Client: The target is the quinol monooxygenase YgiN from Micrococcales, possibly one domain of it, and the binder is a 65-residue minibinder. These are the two chains.

Target sequence: MNPPLYTTCRARAACRGRPTLSAPVATVSPMTFVNAGTLGAAPGRRDELVAHLTRANAALADVGCLAYEVGVNDEEPDTVFVVEIWESAQAHRDSLALPQVQESIAAARPLLSGQFGGFRFDVVGSPLRP

Starting binder sequence: QNYNLSPEERKEYIEALSEATYKLLKKEGKDVSKEKLRKMFQKKFEKNGYLDPGMVIQVLMEVDQ

Here is the predicted structure of the unmutated complex.
């Protein structure tokens, strides 16, 4: 269940007499989207990768990124963890067109081992976030 | 929602991914065809069920081998 402030409506059916749902096949608000993953760091370069991701992604709030967390786990010394929360999956896809995103990808390349993992999901419940 | 993309929207995003990857490879003096890149991103979609910007770096590293 999504409160009106951030889930403004997942209803897809047109509802006559309601402006937010007046379209023939109404699509109101996209669901908040999470992209969670791991990036393998090249040997000895995890701290550099963390610093790069932290610096390079500092302005994503302007383009629909709600959170970007960069993490580590001492038991995985060559792994960087990232959790991204986006206003929508479309906002995440659209970020590809941003020069800073393409530049970040190019600059990250020498810091990476080539090991990648992850999962993604739409948020359907958010008990603590507005 | 990647899994909500129509076949045409998916094709268009594969073009965007391939173009971005092609541009980066050209800056490095590498001439990898866009058709090869499209096939690589199609394979990513078939394996994962979605497409996202993070696949650009994956493909860049795969073509370097």
């Amino acid at each position: 269940m999504n409160p009106p402030l951030y889930t403004t409506c997942r209803a897809r059916a047109a509802c006559r007499g309601r402006p937010t749902l007046s379209a023939p096949v109404a699509t109101v608000s996209p669901m908040t989207f999470v992209n969670a993953g791991t990036l393998g760091a090249a040997p000895g370069r995890r701290d550099e990768l963390v610093a790069h991701l932290t610096r390079a992604n500092a302005a994503l709030a302007d383009v629909g990124c709600l959170a970007y967390e960069v993490g580590v786990n001492d038991e995985e010394p060559d792994t960087v963890f990232v959790v991204e929360i986006w206003e929508s999956a479309q906002a995440h896809r659209d970020s590809l067109a941003l020069p800073q995103v393409q530049e970040s990808i190019a600059a990250a390349r020498p810091l990476l081992s080539g090991q990648f993992g992850g999962f993604r999901f739409d948020v359907v419940g958010s008990p603590l976030r507005p | 929602q990647n899994y909500n993309l129509s076949p045409e929207e998916r094709k268009e995003y594969i073009e965007a991914l391939s173009e971005a990857t092609y541009k980066l490879l050209k800056k490095e003096g590498k001439d990898v065809s866009k058709e090869k890149l499209r096939k690589m991103f199609q394979k990513k979609f078939e394996k994962n069920g979605y497409l996202d910007p993070g696949m650009v770096i994956q493909v860049l590293m795969e073509v370097d081998q």

Which surface of the target does the binder cover?

Consultant: It covers a mixed greasy and charged face. Target helices supply His92, Arg93, Leu96, Ile105 and Arg109; a nearby loop and strands add Leu112, Phe116 and Arg120. The binder's first helix meets Arg93 and Leu96 through Tyr13 and Leu17, while its third lies along Ile105, Arg109 and Phe116. Glu28 and Asp64 form salt bridges with Arg109. Structures and effects alike are computed by a structure prediction model, and no experiment has confirmed any of them. The starting design is the first incumbent.

Client: Take Lys23Leu, in helix 1. Lys23 sits at the edge, just reaching the target's Gln102. Does the substitution improve binding, or is it a liability?

Consultant: It's a predicted liability, and a large one, so the incumbent stays. Leu23 does gain contact with Ala97 and Gln102, but the whole pose shifts: Leu5 leaves Arg93, and Tyr13 loses its hydrogen bond to Arg93's backbone and its contact with Leu96. Perhaps a greasy side chain at this edge favors a different docking, though the contacts alone don't settle it.

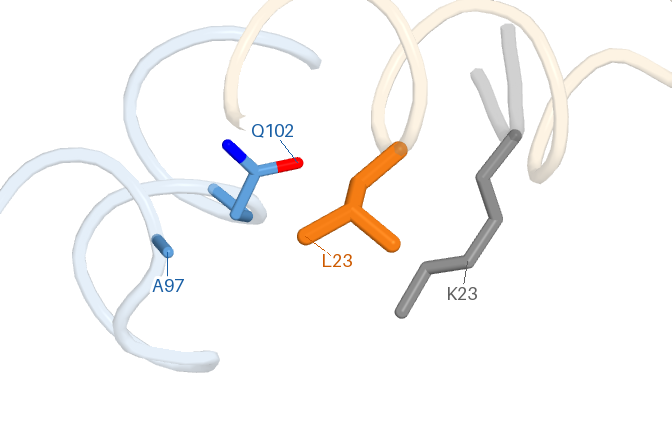
Lys23Leu beside target residues Ala97 and Gln102, with the old side chain in gray, the new one in orange and the target's residues in blue. Each close-up shows one of several predicted models, with close polar atoms joined by dashes; the discussion ignores those that don't recur across predictions.

Client: Next, a double variant: Leu17Lys and Gln58Tyr. Leu17 rests on the target's Leu96, and Gln58, in helix 3, lies against Phe116. True or false: the pair makes a weaker binder?

Consultant: True; predicted binding is much weaker, and the incumbent stays. The model settles on no reliable pose, so there are no new contacts to interpret. Lysine would put a charge where leucine met a nonpolar partner, a plausible problem, but the pair doesn't show which substitution is responsible.

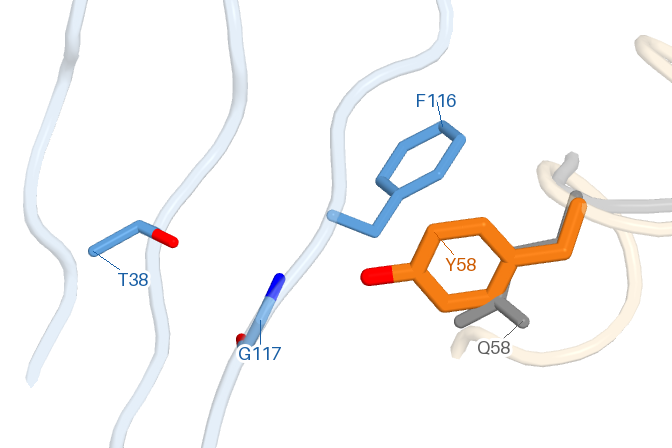
Gln58Tyr, with the variant laid onto the earlier design's pose, near target residues Thr38, Phe116 and Gly117.

Client: What about Gln58Met alone, at that same spot against Phe116? Would this variant be preferred over the incumbent?

Consultant: No; neither is predicted to bind better, and the incumbent stays. Met58 keeps Phe116 and adds the target's Asn2 and Pro3, while Ala20 gains Gln102. Methionine is flexible and nonpolar, which probably suits Phe116, yet the extra contacts bring no predicted gain.

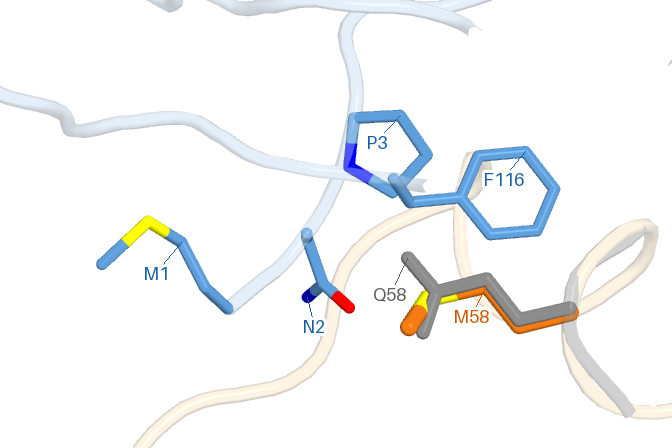
Gln58Met beside target residues Met1, Asn2, Pro3 and Phe116.

Client: Now Gln58Met again, joined by Gln1Asn. Gln1, in the leading loop, only grazes the target's Asp122. Is the pair tolerated without loss of affinity?

Consultant: Yes, tolerated, with predicted affinity about unchanged; the incumbent stays. Asn1 still only grazes Asp122, and Met58 still meets Phe116. Since Gln58Met alone was also neutral, Gln1Asn seems to matter little, likely because both residues are polar and peripheral.

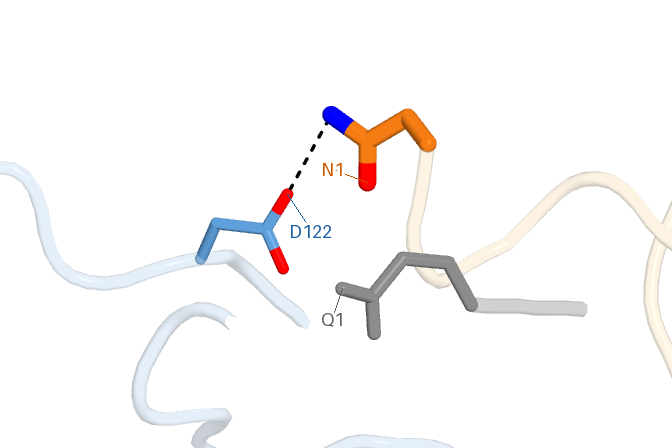
Gln1Asn near target residue Asp122, with the old binder laid onto the new pose.

Client: Consider Ile57Ala with Leu60Met, both in helix 3. Ile57 touches Ile105, Arg109, Leu112 and Phe116; Leu60 lies against Arg109 and hydrogen-bonds to it through its backbone. Does the pair improve binding, or is it a liability?

Consultant: Neither; it's predicted to be neutral, and the incumbent stays. Ala57 has only slight contact with Ile105, Leu112 and Phe116, as expected from its smaller size. Met60 keeps both of Leu60's interactions, and Tyr50 gains a hydrogen bond to Arg120, which may offset some of the loss.

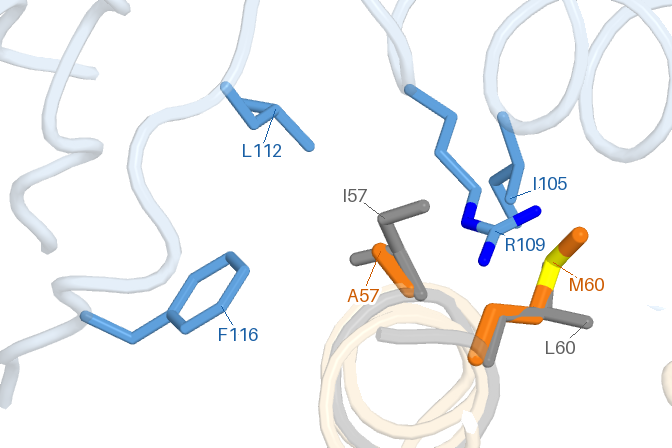
Ile57Ala and Leu60Met beside target residues Ile105, Arg109, Leu112 and Phe116.

Client: Then Glu28Met with Leu60Asp. Glu28 holds a salt bridge with Arg109, and Leu60 has the contacts just described. True or false: this makes a weaker binder?

Consultant: True, and much weaker by prediction; the incumbent stays. Met28 has no lasting contact with the target. Asp60 forms its own salt bridge with Arg109, yet Tyr13 loses its hydrogen bond to Arg93's backbone and Asp52 leaves His92. The new charge pairing evidently doesn't compensate, and the contacts don't say which substitution does the harm.

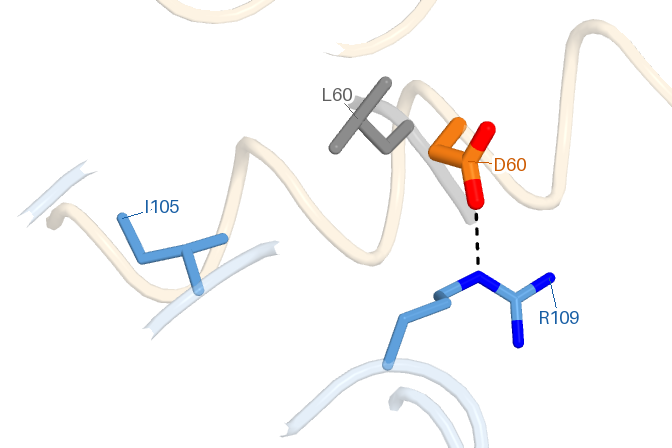
Leu60Asp beside target residues Ile105 and Arg109.

Client: Pro53Ala comes next, at the start of helix 3. Pro53 touches His92, Arg93 and Leu96. Would this variant be preferred over the incumbent?

Consultant: No, the incumbent is predicted to bind far better, and it stays. Ala53 reaches only Leu96. Ala20 and Val56 also move onto Leu96, while Tyr13 loses that contact and its hydrogen bond to Arg93's backbone. In this design, the smaller side chain probably leaves the area less well filled.

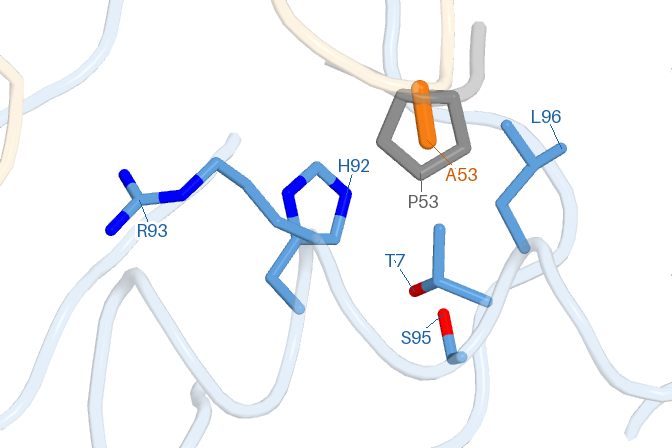
Pro53Ala near target residues Thr7, His92, Arg93, Ser95 and Leu96.

Client: Tyr13His, then. Tyr13 touches Arg93 and Leu96 and hydrogen-bonds to Arg93's backbone. Is the substitution tolerated without loss of affinity?

Consultant: No, a large loss of affinity is predicted, and the incumbent stays. His13 touches only Arg93, and Pro53 leaves Arg93 too, though Ala20 picks up Leu96. Histidine's smaller, more polar ring is probably a poorer match for Leu96.

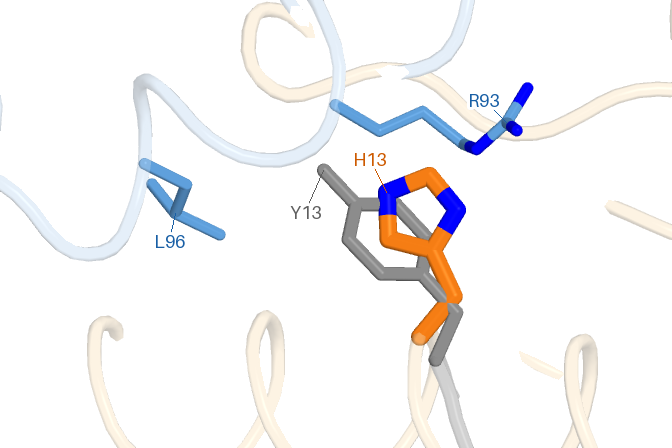
Tyr13His beside target residues Arg93 and Leu96.

Client: Glu28Val removes the salt bridge with Arg109 without touching position 60. Does it improve binding, or is it a liability?

Consultant: Neither; predicted binding is about the same, and the incumbent stays. Val28 makes no lasting contact, and Leu60 also loses its interactions with Arg109. Tyr3 gains Asp122 and Ala20 gains Gln102, which may compensate. The Glu28 salt bridge therefore looks dispensable here.

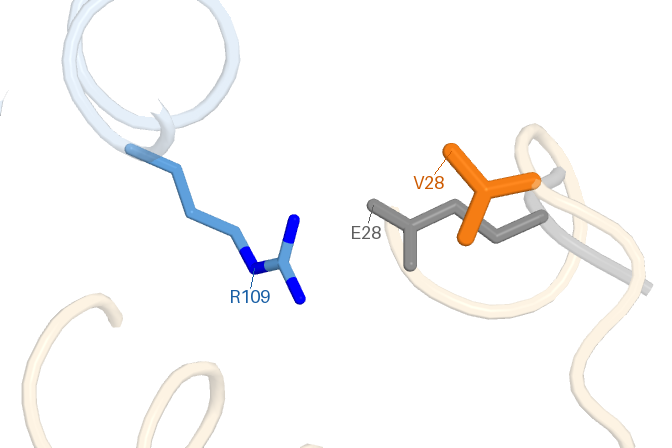
Glu28Val near target residue Arg109.

Client: Try Gln1Asn with Tyr3Trp, both in the leading loop. Gln1 and Tyr3 each make only marginal contact with Asp122. True or false: the pair makes a weaker binder?

Consultant: False; it's predicted to become a stronger binder, and this variant is the new incumbent. Trp3 covers Phe33, Arg120, Phe121 and Asp122, and its backbone hydrogen-bonds to Arg93. Asn2 reaches Met31, and Tyr50 hydrogen-bonds to Arg120. Trp3's large aromatic surface is the likelier source of the gain, since Gln1Asn seemed to matter little earlier.

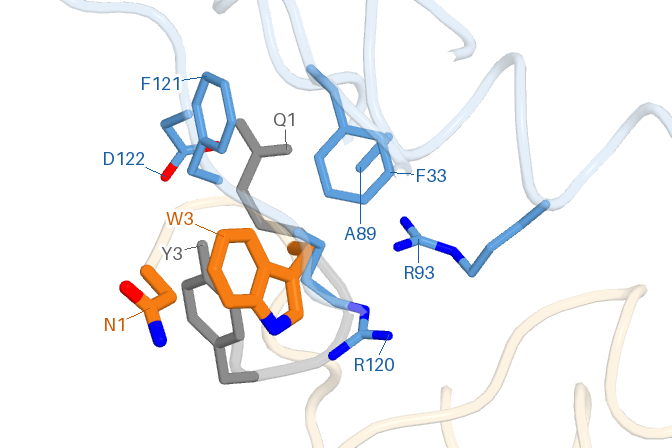
Tyr3Trp and Gln1Asn near target residues Phe33, Ala89, Arg93, Arg120, Phe121 and Asp122, with the old binder laid onto the new pose.

Client: Back to position 13, with Tyr13Phe. Tyr13 still touches Arg93 and Leu96 and hydrogen-bonds to Arg93's backbone. Would this variant be preferred over the incumbent?

Consultant: No; neither is predicted to bind better, so the incumbent stays. Phe13 keeps Arg93 and Leu96 and loses only the hydrogen bond. The nonpolar aromatic ring probably matters more than the hydroxyl, which also fits the histidine result.

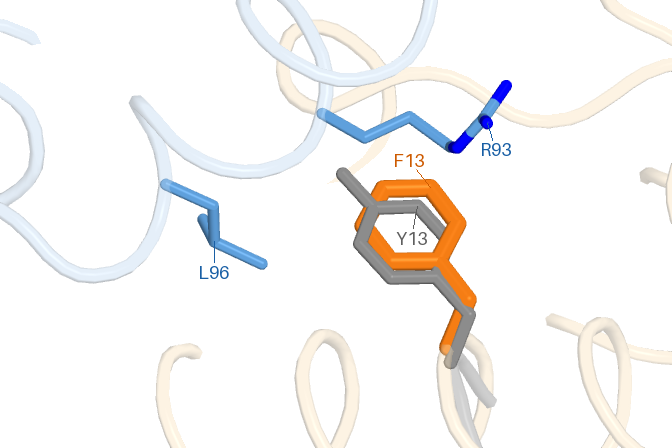
Tyr13Phe beside target residues Arg93 and Leu96.

Client: Now Leu5Tyr with Glu28Trp. Leu5 rests on Arg93, and Glu28 has its salt bridge with Arg109. Is the pair tolerated without loss of affinity?

Consultant: No, much affinity is predicted to be lost, and the incumbent stays. Tyr5 still meets Arg93, Trp28 covers Ala106 and Arg109, and Asp52 gains a salt bridge with Arg120. Against that, Asn2 leaves Met31 and Leu60 loses its backbone hydrogen bond to Arg109. The contacts don't explain so large a drop or separate the two substitutions.

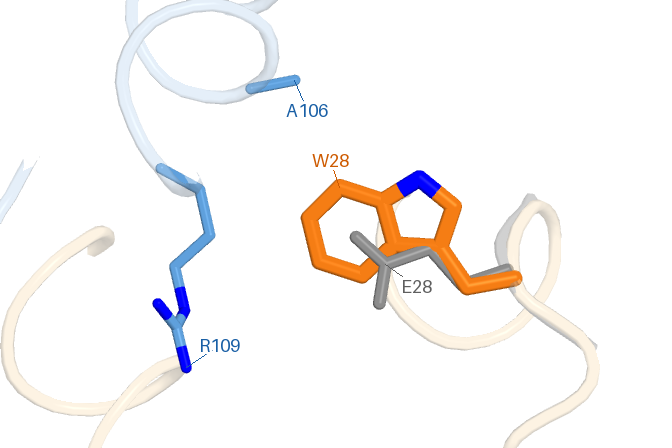
Glu28Trp beside target residues Ala106 and Arg109.

Client: Glu12Arg with Glu28Asp is next. Glu12 has no lasting contact with the target; Glu28 pairs with Arg109. Does this improve binding, or is it a liability?

Consultant: Neither; it's predicted to be neutral, and the incumbent stays. Arg12 remains without lasting contact, and Asp28 keeps the salt bridge, as its matching charge would allow. Leu60's backbone hydrogen bond to Arg109 disappears without visible cost.

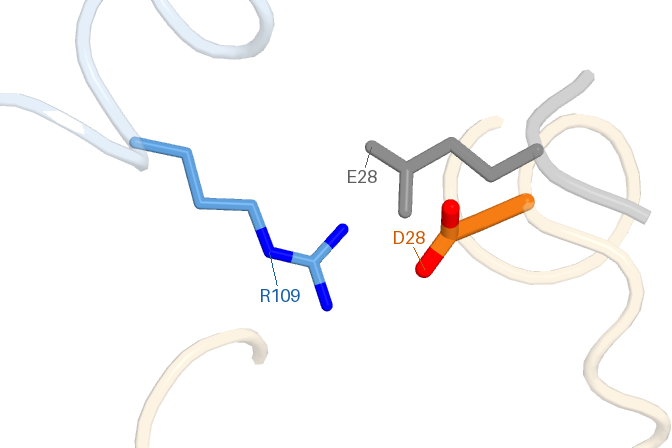
Glu28Asp beside target residue Arg109.

Client: Asn2Ser, in the leading loop. Asn2 touches Met31 and Asp122, and its backbone hydrogen-bonds to Asp122. True or false: this makes a weaker binder?

Consultant: False; it's predicted to become a stronger binder, and the variant is the new incumbent. Ser2 keeps the backbone hydrogen bond and adds one from its side chain to Asp122. Asp52 gains a salt bridge with Arg120, though Trp3 loses its backbone hydrogen bond to Arg93. Serine's small, polar side chain probably suits acidic Asp122.

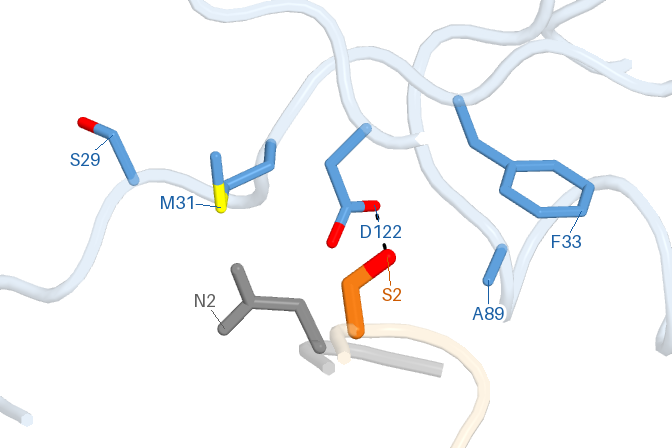
Asn2Ser near target residues Ser29, Met31, Phe33, Ala89 and Asp122.

Client: Leu60Met, this time alone. Leu60 now has just its backbone hydrogen bond to Arg109. Would this variant be preferred over the incumbent?

Consultant: No; neither is predicted to bind better, and the incumbent stays. Met60 trades the hydrogen bond for side-chain contact with Arg109, and Ala20 leaves Gln102. Two nonpolar side chains of similar size would plausibly be interchangeable here.

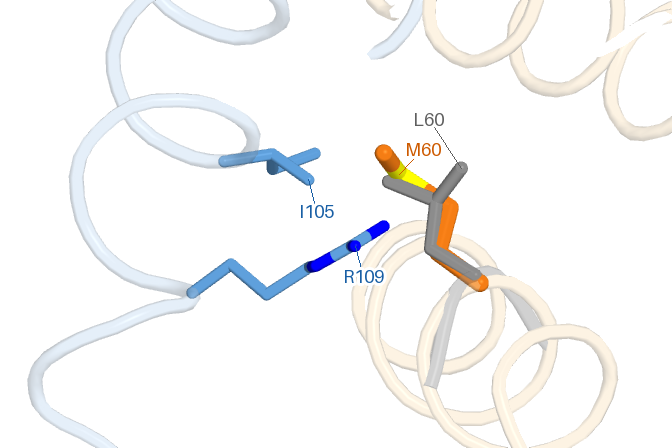
Leu60Met beside target residues Ile105 and Arg109.

Client: Leu17Phe with Tyr50Ala, then. Leu17 rests on Leu96, and Tyr50, in the loop before helix 3, on Arg120. Is the pair tolerated without loss of affinity?

Consultant: No, a large loss is predicted, and the incumbent stays. Phe17 and Ala50 keep those same partners, but the pose shifts. Ser2 loses both hydrogen bonds to Asp122 and Trp3 leaves Phe33, while Glu12 gains a salt bridge with Arg93 and Tyr13 a hydrogen bond to Ala89's backbone. The changes in side-chain size may drive the shift, but the blame can't be divided.

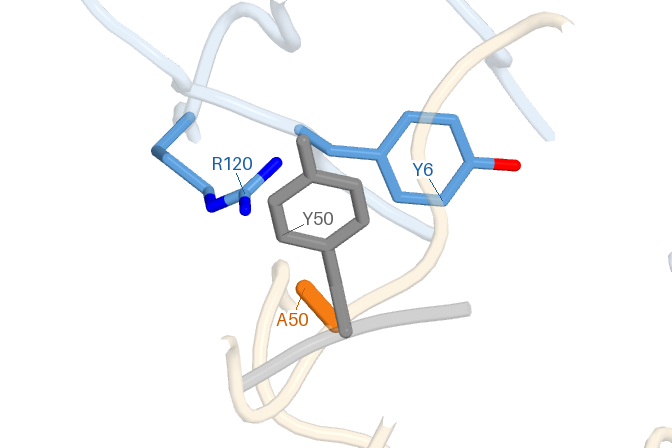
Tyr50Ala near target residues Tyr6 and Arg120, with the old binder laid onto the new pose.

Client: Phe41Tyr lies in helix 2, where Phe41 has no lasting contact with the target. Does it improve binding, or is it a liability?

Consultant: Neither; predicted binding is about the same, and the incumbent stays. Tyr41 doesn't engage the target either, so an added hydroxyl there probably has little to act on.

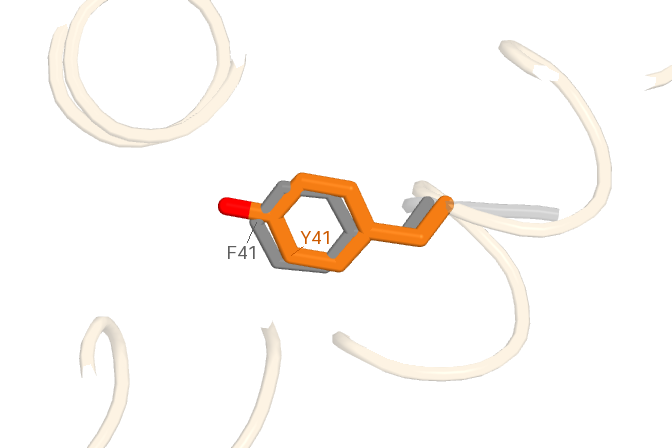
Phe41Tyr, with no target residue close enough to be drawn.

Client: Finally, Ala16Lys with Pro53Ala. Ala16 just brushes Leu96, and Pro53 touches His92, Arg93 and Leu96. True or false: the pair makes a weaker binder?

Consultant: False; it's predicted to become a stronger binder, and it replaces the incumbent. Lys16 forms a salt bridge with Asp94 and touches Ala97, Ala53 meets Ile105, and Thr21 hydrogen-bonds to Gln102. Tyr13 loses Leu96 and its hydrogen bond. Lys16's opposite charge to Asp94 is a likely contributor, but Pro53Ala was tested alone only in the starting design, so the credit stays shared.

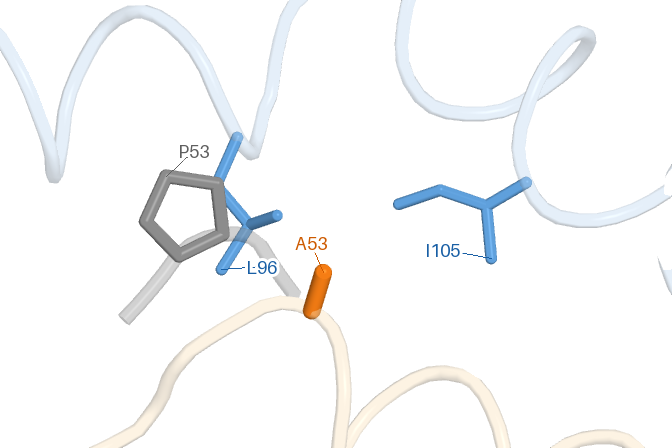
Pro53Ala near target residues Leu96 and Ile105, with the old binder laid onto the new pose.

Client: Which design is best overall?

Consultant: This last one, carrying Gln1Asn, Asn2Ser, Tyr3Trp, Ala16Lys and Pro53Ala. It is predicted to bind far better than the starting design.

Best binder sequence: NSWNLSPEERKEYIEKLSEATYKLLKKEGKDVSKEKLRKMFQKKFEKNGYLDAGMVIQVLMEVDQ

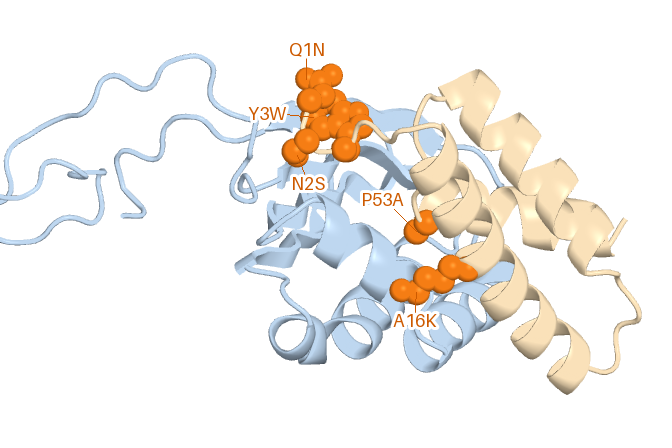
The whole final complex, with the target in pale blue, the binder in pale orange and the side chains that differ from the start as orange spheres.

Client: So what does this target want from a binder?

Consultant: The predictions favor a leading loop with a small polar residue at position 2, facing Asp122, and a broad aromatic at 3, covering Phe33, Arg120 and Phe121. On helix 1, they favor tyrosine or phenylalanine at 13, not histidine. Leucine at 17 looks worth keeping, though its lysine and phenylalanine replacements were each tested only in pairs. Lysine at 16 looks useful near Asp94, with the same caveat, while leucine at 23 is best avoided.

At 28, an acid suits Arg109, but valine is tolerated; methionine and tryptophan appeared only in losing pairs. On helix 3, methionine is acceptable at 58 and 60, whereas tyrosine at 58 and aspartate at 60 carry unresolved risk. Tyrosine at 50 is the cautious choice, and alanine at 53 depends on its surroundings. The broader lesson is to match grease to Leu96, Ile105 and Phe116, and opposite charge to Arg109, Arg120 and Asp94, without disturbing the overall pose: several variants gained contacts and were still predicted to bind far worse.